A minibinder against a YbaK/EbsC family protein

The chemical problem on this YbaK/EbsC family protein is to satisfy an exposed strand edge, whose backbone needs hydrogen-bond partners, while also covering the nonpolar surface beside it, where a helix lies against the sheet. Every structure and outcome here is an in silico prediction, with no measurement behind it.

Target sequence: MNLAAFLVSHKIYFEFLEKRSTHHAQEAALATGLDLSQIVKSIVFLDQESKPLLAVVQGDRNVSRHKLERCSGSKSVRVAAADIAEQVTGYPTGGIPPVGLKKKLPVFIDEGVMRQEYVWCGGGARTKLVRLKTEDIARLSDATVCDISIIDQ

Starting binder: VEIKRYKLYELISVKRKNKKGEEVETFLVKFKDENGEEREEEFSPIRVIVFPDGEIIVIPSKEAEQ

Predicted structure:
């Protein structure tokens, strides 16, 4: 998959930032000096039939499985293994963007994400972040916006 | 460090190896020159900013200048 080509074809604002390779949003925040709440995580879940769905939450929050089940209408969800997430999205974990994915899947964006005008996302590689308007993320992913996050304890 | 500006025709991520042998993704910027000919320039930038009108701003990494 080629995220940059996808974004250019849609004629939107975006910004790539290169950083050292990281796997998790907290590491990405440290590598860049960005506020963790301004970095979003795109996490692949599997429903009860092992069908994928994507959850997008702020880096300082976690996905609530219960809230995601309620929002998506799924009986149960579980986090996909890294190899499955990579196969479905076409990007490595730690670099998964919320748009421009290899396979179309339902996308659920936490309300907290949408309260920001811009967020930093996985940029298609563990060495990149991409800055996007949250409205463009929701539009391009055909996302459902709902309350799916909890504060990490 | 020089900030470079282009009018985009196409932007592609490309997988390369850096001078330490690590796999990295660079950007290939494609544009047409004043004669209508396709030209390409490849960057390993610290930042790339793209606007809806297709303008791109590239801020090269300090290592790319070595």
């Amino acid at each position: 998959m080629n995220l940059a080509a996808f974004l250019v074809s849609h004629k939107i604002y975006f910004e790539f930032l290169e950083k050292r390779s990281t796997h998790h949003a907290q590491e990405a925040a440290l590598a860049t000096g960005l506020d963790l709440s301004q970095i979003v995580k795109s996490i692949v879940f599997l429903d009860q039939e092992s069908k994928p769905l994507l959850a997008v939450v702020q880096g300082d929050r976690n996905v609530s499985r219960h809230k995601l089940e309620r929002c998506s209408g799924s009986k149960s969800v579980r986090v996909a293994a890294a190899d499955i997430a990579e196969q479905v999205t076409g990007y490595p974990t730690g670099g998964i963007p919320p748009v421009g994915l290899k396979k179309k899947l339902p996308v659920f964006i936490d309300e907290g994400v949408m309260r920001q005008e811009y967020v930093w996302c996985g940029g298609g590689a563990r060495t990149k972040l991409v800055r996007l308007k949250t409205e463009d993320i929701a539009r391009l992913s055909d996302a459902t916006v709902c309350d799916i996050s909890i504060i990490d304890q | 460090v020089e900030i470079k500006r282009y009018k985009l025709y196409e932007l592609i991520s490309v997988k390369r190896k850096n001078k330490k042998g690590e796999e990295v993704e660079t950007f290939l910027v494609k544009f047409k020159d004043e004669n209508g000919e396709e030209r390409e320039e490849e960057f390993s930038p610290i930042r790339v900013i793209v606007f809806p009108d297709g303008e791109i701003i590239v801020i090269p990494s300090k290592e790319a200048e070595q």

At the start, binder Ile46, Val48 and Val50, in the fourth strand, pair through their backbones with target Glu18, Phe16 and Phe14. Binder Leu11, in the first strand, and Phe27, in the second, cover the neighbouring surface. All substitutions are in the binder, each design being made from the best so far, the incumbent, and compared with it.

1. Ile12Val/Ser44Gly is less likely to bind, by the model, and is dropped. Originally, strand residue Ile12 only grazes target Asn2, and loop residue Ser44 grazes target Glu18. The variant has no reliable placement, and such marginal contacts do not explain why.

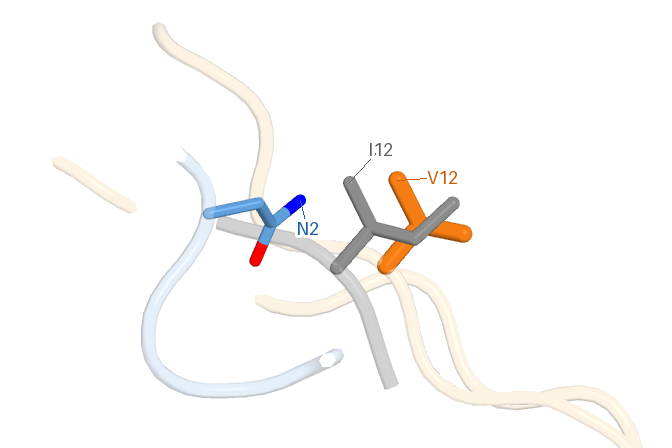
Ile12Val beside target Asn2, with the old side chain gray, the new one orange and target residues blue. These views use one predicted model apiece and draw its polar contacts as dashes; the discussion ignores those that don't recur across predictions.

2. Phe27Leu/Arg47Lys lowers the predicted chance of binding. In the incumbent, Phe27 lies against target Ala4, Phe16 and Lys128, and Arg47 forms a salt bridge with target Glu15. The model cannot place the variant with confidence. Losing either the broad ring or the guanidinium group could be responsible.

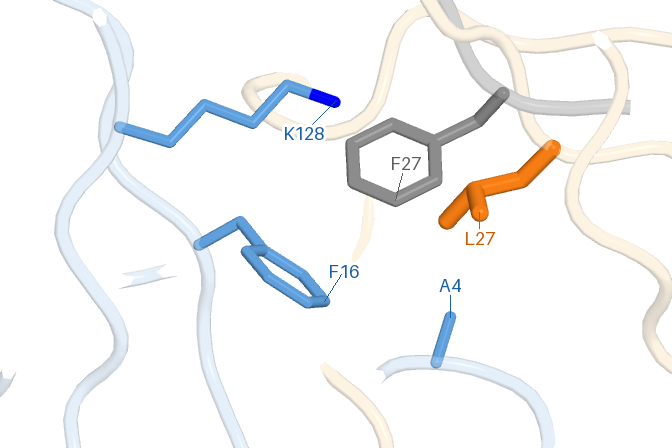
Phe27Leu with target Ala4, Phe16 and Lys128.

3. With Leu11Trp/Arg47Lys, the model finds binding less likely. Leu11 nestles among target Ala4, Val8 and Phe14, and its backbone bonds to target Ala5. An indole may be too large here, but no dependable pose emerges, and the accompanying lysine prevents a clean assignment.

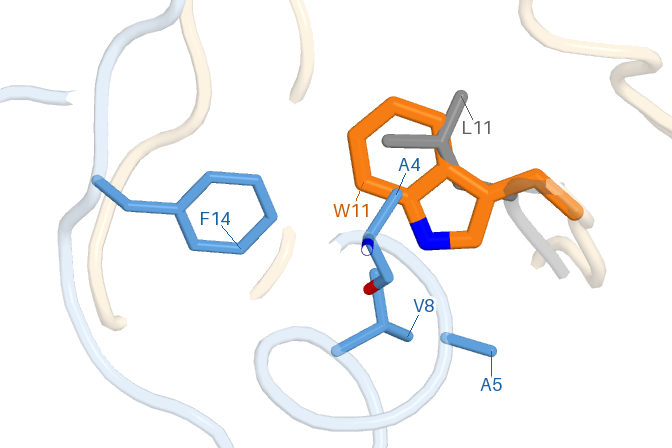
Leu11Trp laid onto the earlier design's pose, with target Ala4, Ala5, Val8 and Phe14.

4. Ile12Leu/Ser13Gln/Val48Ala leaves the predicted likelihood of binding about level, so the incumbent stays. Leu12 now rests on target Asn2. Gln13 keeps serine's backbone bond to Asn2, adds hydrogen bonds to the target backbone at Ala4 and Gly123, and touches Ala4 and Phe16. Ala48 retains the backbone pairing with target Phe16. The added contacts bring no net gain.

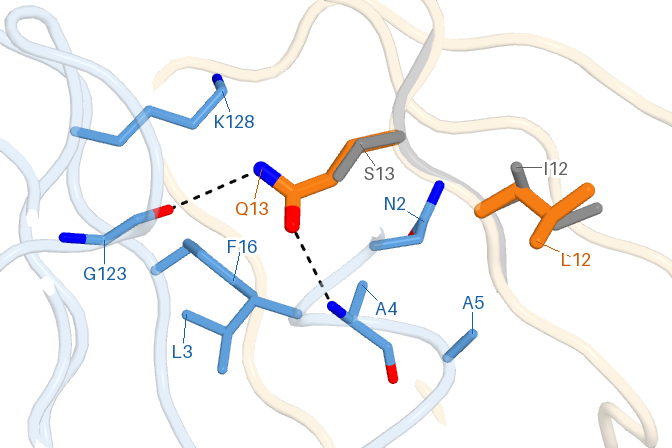
Ser13Gln and Ile12Leu with target Asn2, Leu3, Ala4, Ala5, Phe16, Gly123 and Lys128.

5. Pro45Arg/Pro52Trp is predicted to be less likely to bind. These loop prolines flank the pairing strand, Pro45 brushing target Glu18 and Pro52 resting on target Ile12 and Tyr13. The variant's position is uncertain; replacing the prolines may loosen the strand's ends.

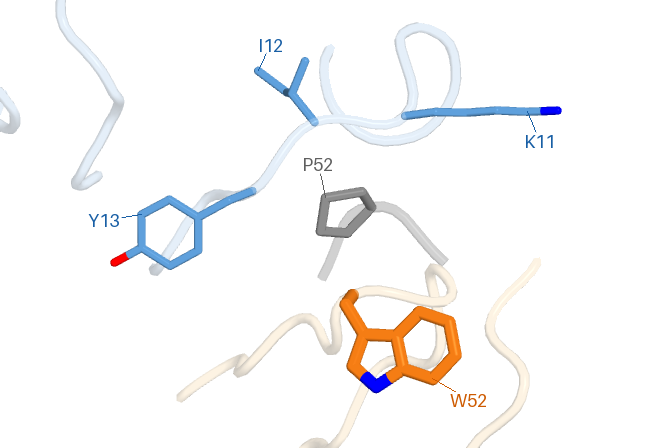
Pro52Trp laid onto the earlier design's pose, with target Lys11, Ile12 and Tyr13.

6. Glu25Thr alone makes binding less likely in the model. Glu25, in the second strand, lies against target Lys128 and bonds to it through the backbone. Threonine gives no trustworthy pose in this background, possibly because a negative charge near the lysine is lost.

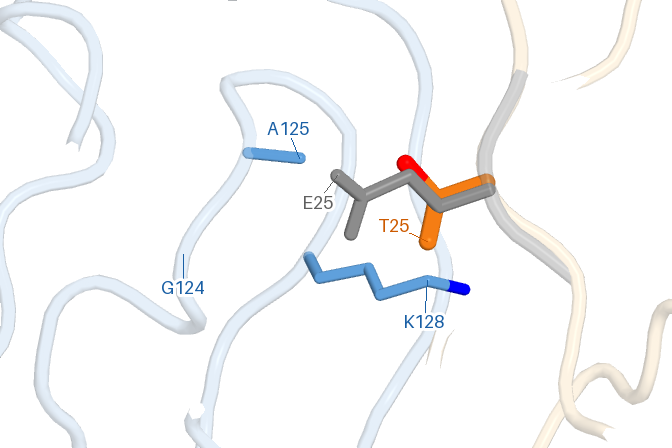
Glu25Thr with target Gly124, Ala125 and Lys128.

7. Ile46Leu/Val50Met also reduces the modelled chance of binding. Both original residues pair with the target strand, and Val50 also packs against target Phe14. No convincing complex is found. Both substitutions remove beta-branching, which generally favors strands, but their effects cannot be separated.

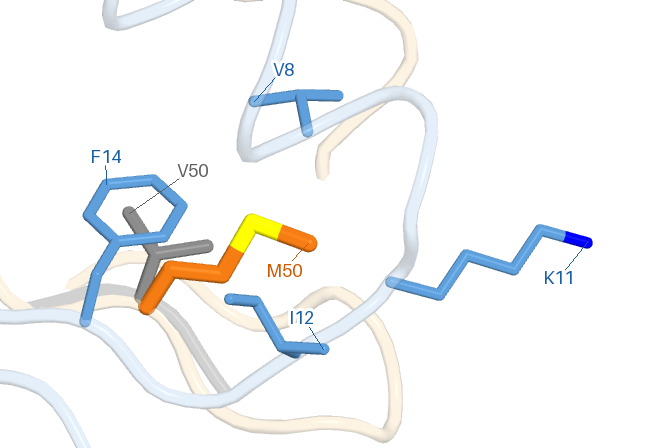
Val50Met with target Val8, Lys11, Ile12 and Phe14.

8. For Ile49Tyr/Phe51Glu, binding is computed to be less likely, and the starting binder remains the incumbent. Ile49 leans on target Glu15, while Phe51 skims target Ile12. The variant does not dock reliably. The larger ring, or a new carboxylate near an already acidic strand, may be unwelcome.

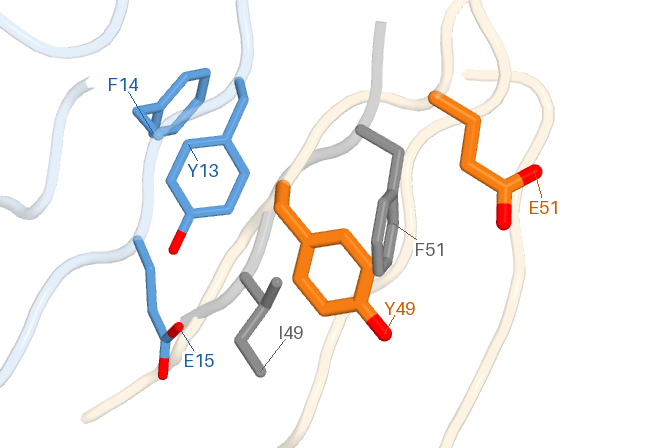
Ile49Tyr and Phe51Glu with target Tyr13, Phe14 and Glu15.

9. Ser13Gln alone is about as likely to bind as the incumbent, by the model, and is not kept. Glutamine preserves the bond to target Asn2, contacts target Ala4, and reaches the target backbone at Leu3, Ala4 and Gly123. These hydrogen bonds perhaps only repay the cost of taking an amide out of water.

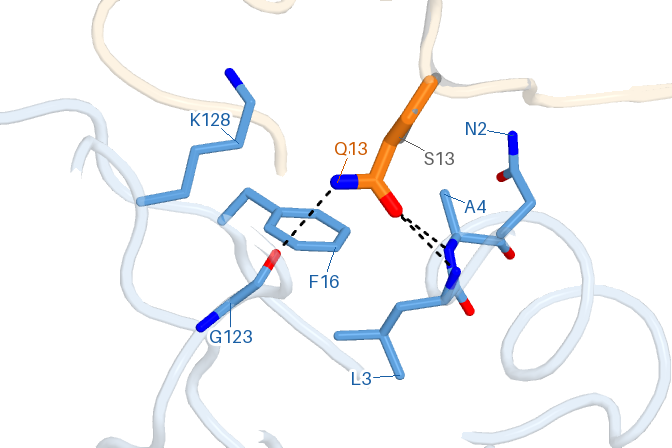
Ser13Gln with target Asn2, Leu3, Ala4, Phe16, Gly123 and Lys128.

10. Leu8Ala/Ile46Val/Val48Leu is more likely to bind, by the model, and becomes the incumbent. Ala8 gives up leucine's faint contact with target Val8, and Val46 keeps the pairing with target Glu18. Leu48 retains its backbone bond to target Phe16 and now packs against that residue too. This is a plausible source of the gain, though no substitution is isolated.

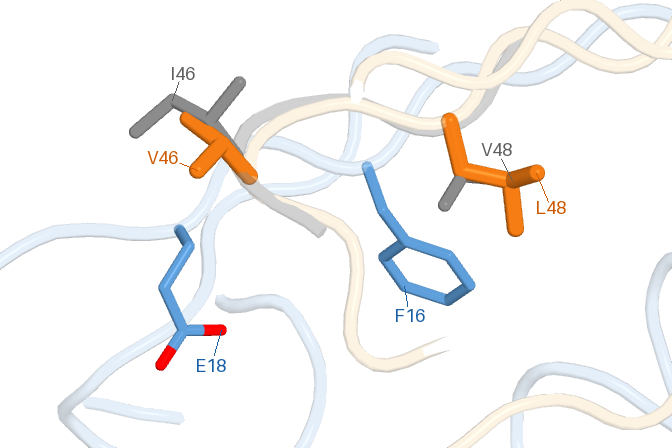
Val48Leu and Ile46Val with target Phe16 and Glu18.

11. Leu11Phe is far less likely to bind in the prediction and is discarded. Phenylalanine meets target Val8 just as leucine does, but binder Leu48 loses its packing against target Phe16. The ring may wedge the surfaces apart, which would also fit the tryptophan result.

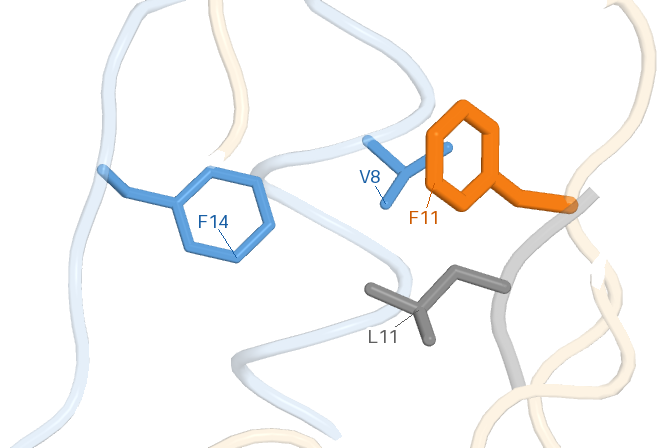
Leu11Phe with target Val8 and Phe14.

12. Leu48Ile lowers the modelled likelihood of binding, so leucine stays. Both isomers bond to the backbone of target Phe16 and pack against that residue, so the contacts do not explain the difference. Side-chain shape presumably matters.

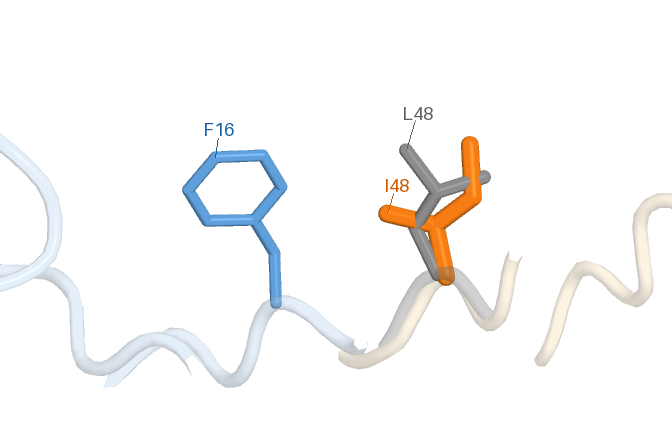
Leu48Ile with target Phe16.

13. Ser13Met/Glu25Thr is far more likely to bind, by the model, and takes over as incumbent. Met13 keeps the backbone bond to target Asn2 and extends across target Leu3, Ala4, Phe16 and Lys128. Thr25 stays against Lys128, exchanging the salt bridge that Glu25 makes in the preceding incumbent for a backbone hydrogen bond. Binder Pro45 settles on target Glu18 as Val46 loses its pairing there. Methionine's flexible, nonpolar chain seems well suited to this patch.

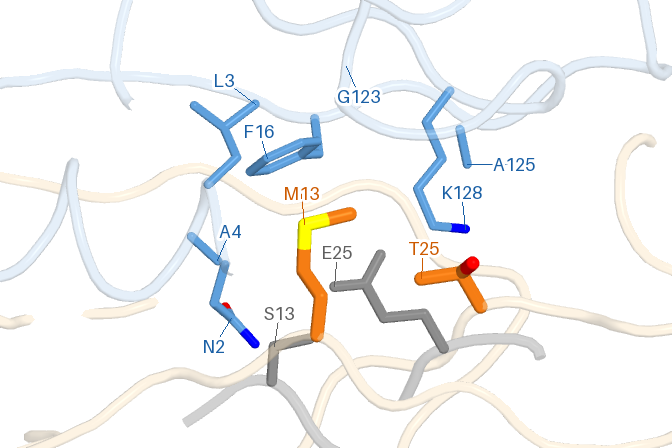
Ser13Met and Glu25Thr with target Asn2, Leu3, Ala4, Phe16, Gly123, Ala125 and Lys128.

14. The reversion Met13Ser makes predicted binding far less likely and is rejected. Serine touches target Ala4 and bonds to the backbone of Ala5, but leaves Leu3, Phe16 and Lys128. Binder Leu11 also loses its hold on target Ala4, Ala5 and Phe14. With Thr25 unchanged, this isolates a large contribution from methionine, which appears to seat the whole first strand.

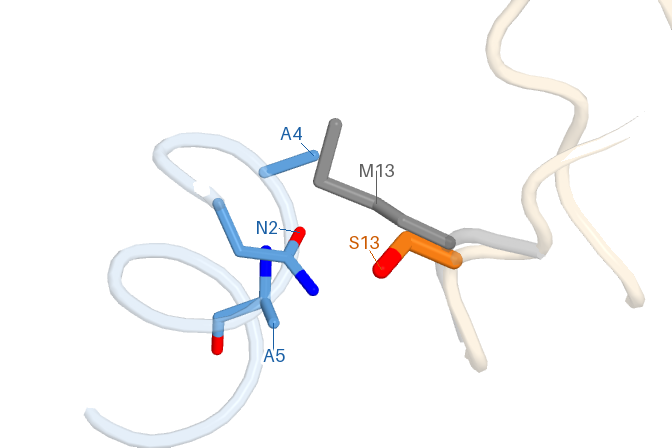
Met13Ser, with the old binder laid onto the new pose, beside target Asn2, Ala4 and Ala5.

15. With Ile12Leu/Arg47Ser/Ile49Gly, the model rates binding far less likely, and the incumbent stands. Leu12 packs against target Asn2, but Ser47 loses the salt bridge to target Glu15 and Gly49 scarcely reaches that residue. Binder Leu48 and Pro52 also lose packing on target Phe16 and Ile12, respectively. Stripping side chains from the pairing strand probably weakens both its contacts and its shape.

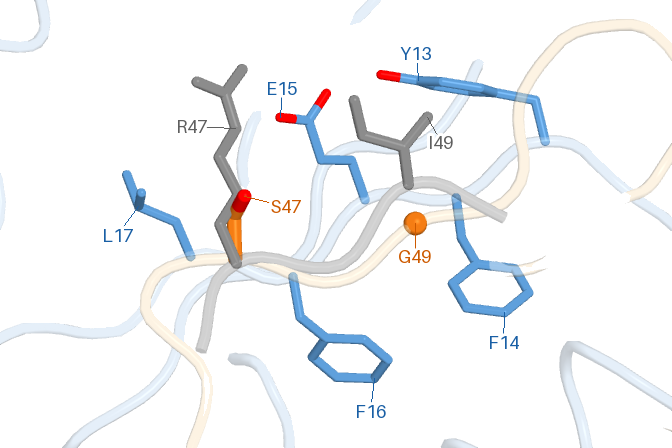
Ile49Gly and Arg47Ser with target Tyr13, Phe14, Glu15, Phe16 and Leu17.

16. Ile12Leu alone raises the predicted chance of binding and is kept. Where isoleucine grazes target Asn2, leucine lightly touches Asn2, Ala4 and Ala5. Binder Ile49 and Phe51 gain packing on target Tyr13, while Met13 loses target Leu3, so the benefit may come from a small resettling of the binder. This also points to positions 47 and 49 for the loss in design 15.

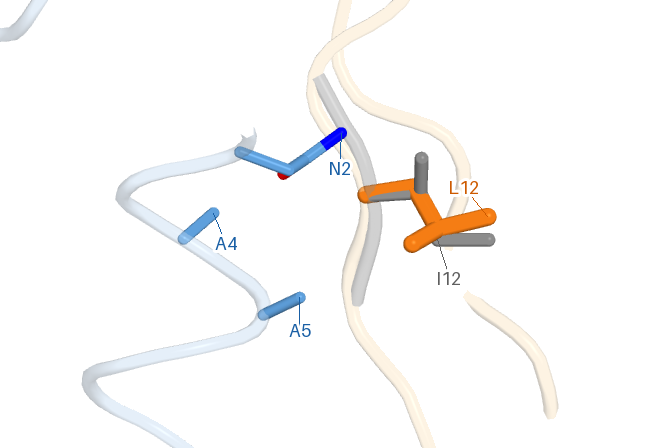
Ile12Leu with target Asn2, Ala4 and Ala5.

Design 16 is the best overall, carrying Leu8Ala/Ile12Leu/Ser13Met/Glu25Thr/Ile46Val/Val48Leu. By the model it is far more likely to bind than the start, and its interface is predicted with confidence.

Final binder: VEIKRYKAYELLMVKRKNKKGEEVTTFLVKFKDENGEEREEEFSPVRLIVFPDGEIIVIPSKEAEQ

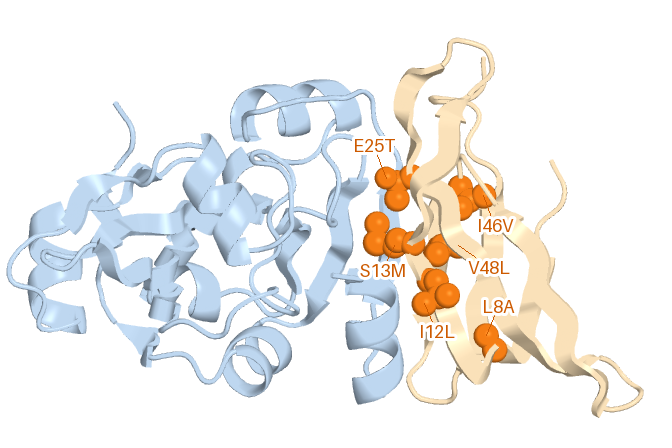
The final complex, with the target pale blue, the binder pale orange and side chains that differ from the start as orange spheres.

The predictions favor a binder that pairs its backbone with target Phe14 and Phe16 and covers the adjoining surface with well-fitted nonpolar side chains. The clearest preferences are for binder Met13 across target Ala4, Phe16 and Lys128, Leu11 against target Ala4, Val8 and Phe14, and Leu48 on target Phe16. Leucine is also preferred to isoleucine at binder position 12 in the final background.

Binder Phe27, Val50 and Pro52 supply further packing, Arg47 answers the charge of target Glu15, and Ile49 and Phe51 cover target Tyr13. These are worth retaining, although they are only ever changed in combination. Binder Thr25 sits against target Lys128, but appears in a favored design only alongside Met13.

In the binder, the predictions argue against aromatic bulk at position 11, a return to serine at 13, isoleucine in place of Leu48, and cutting back 47 and 49 together. Extra hydrogen bonds from glutamine at 13 bring no predicted gain, whereas nonpolar reach from the same position does.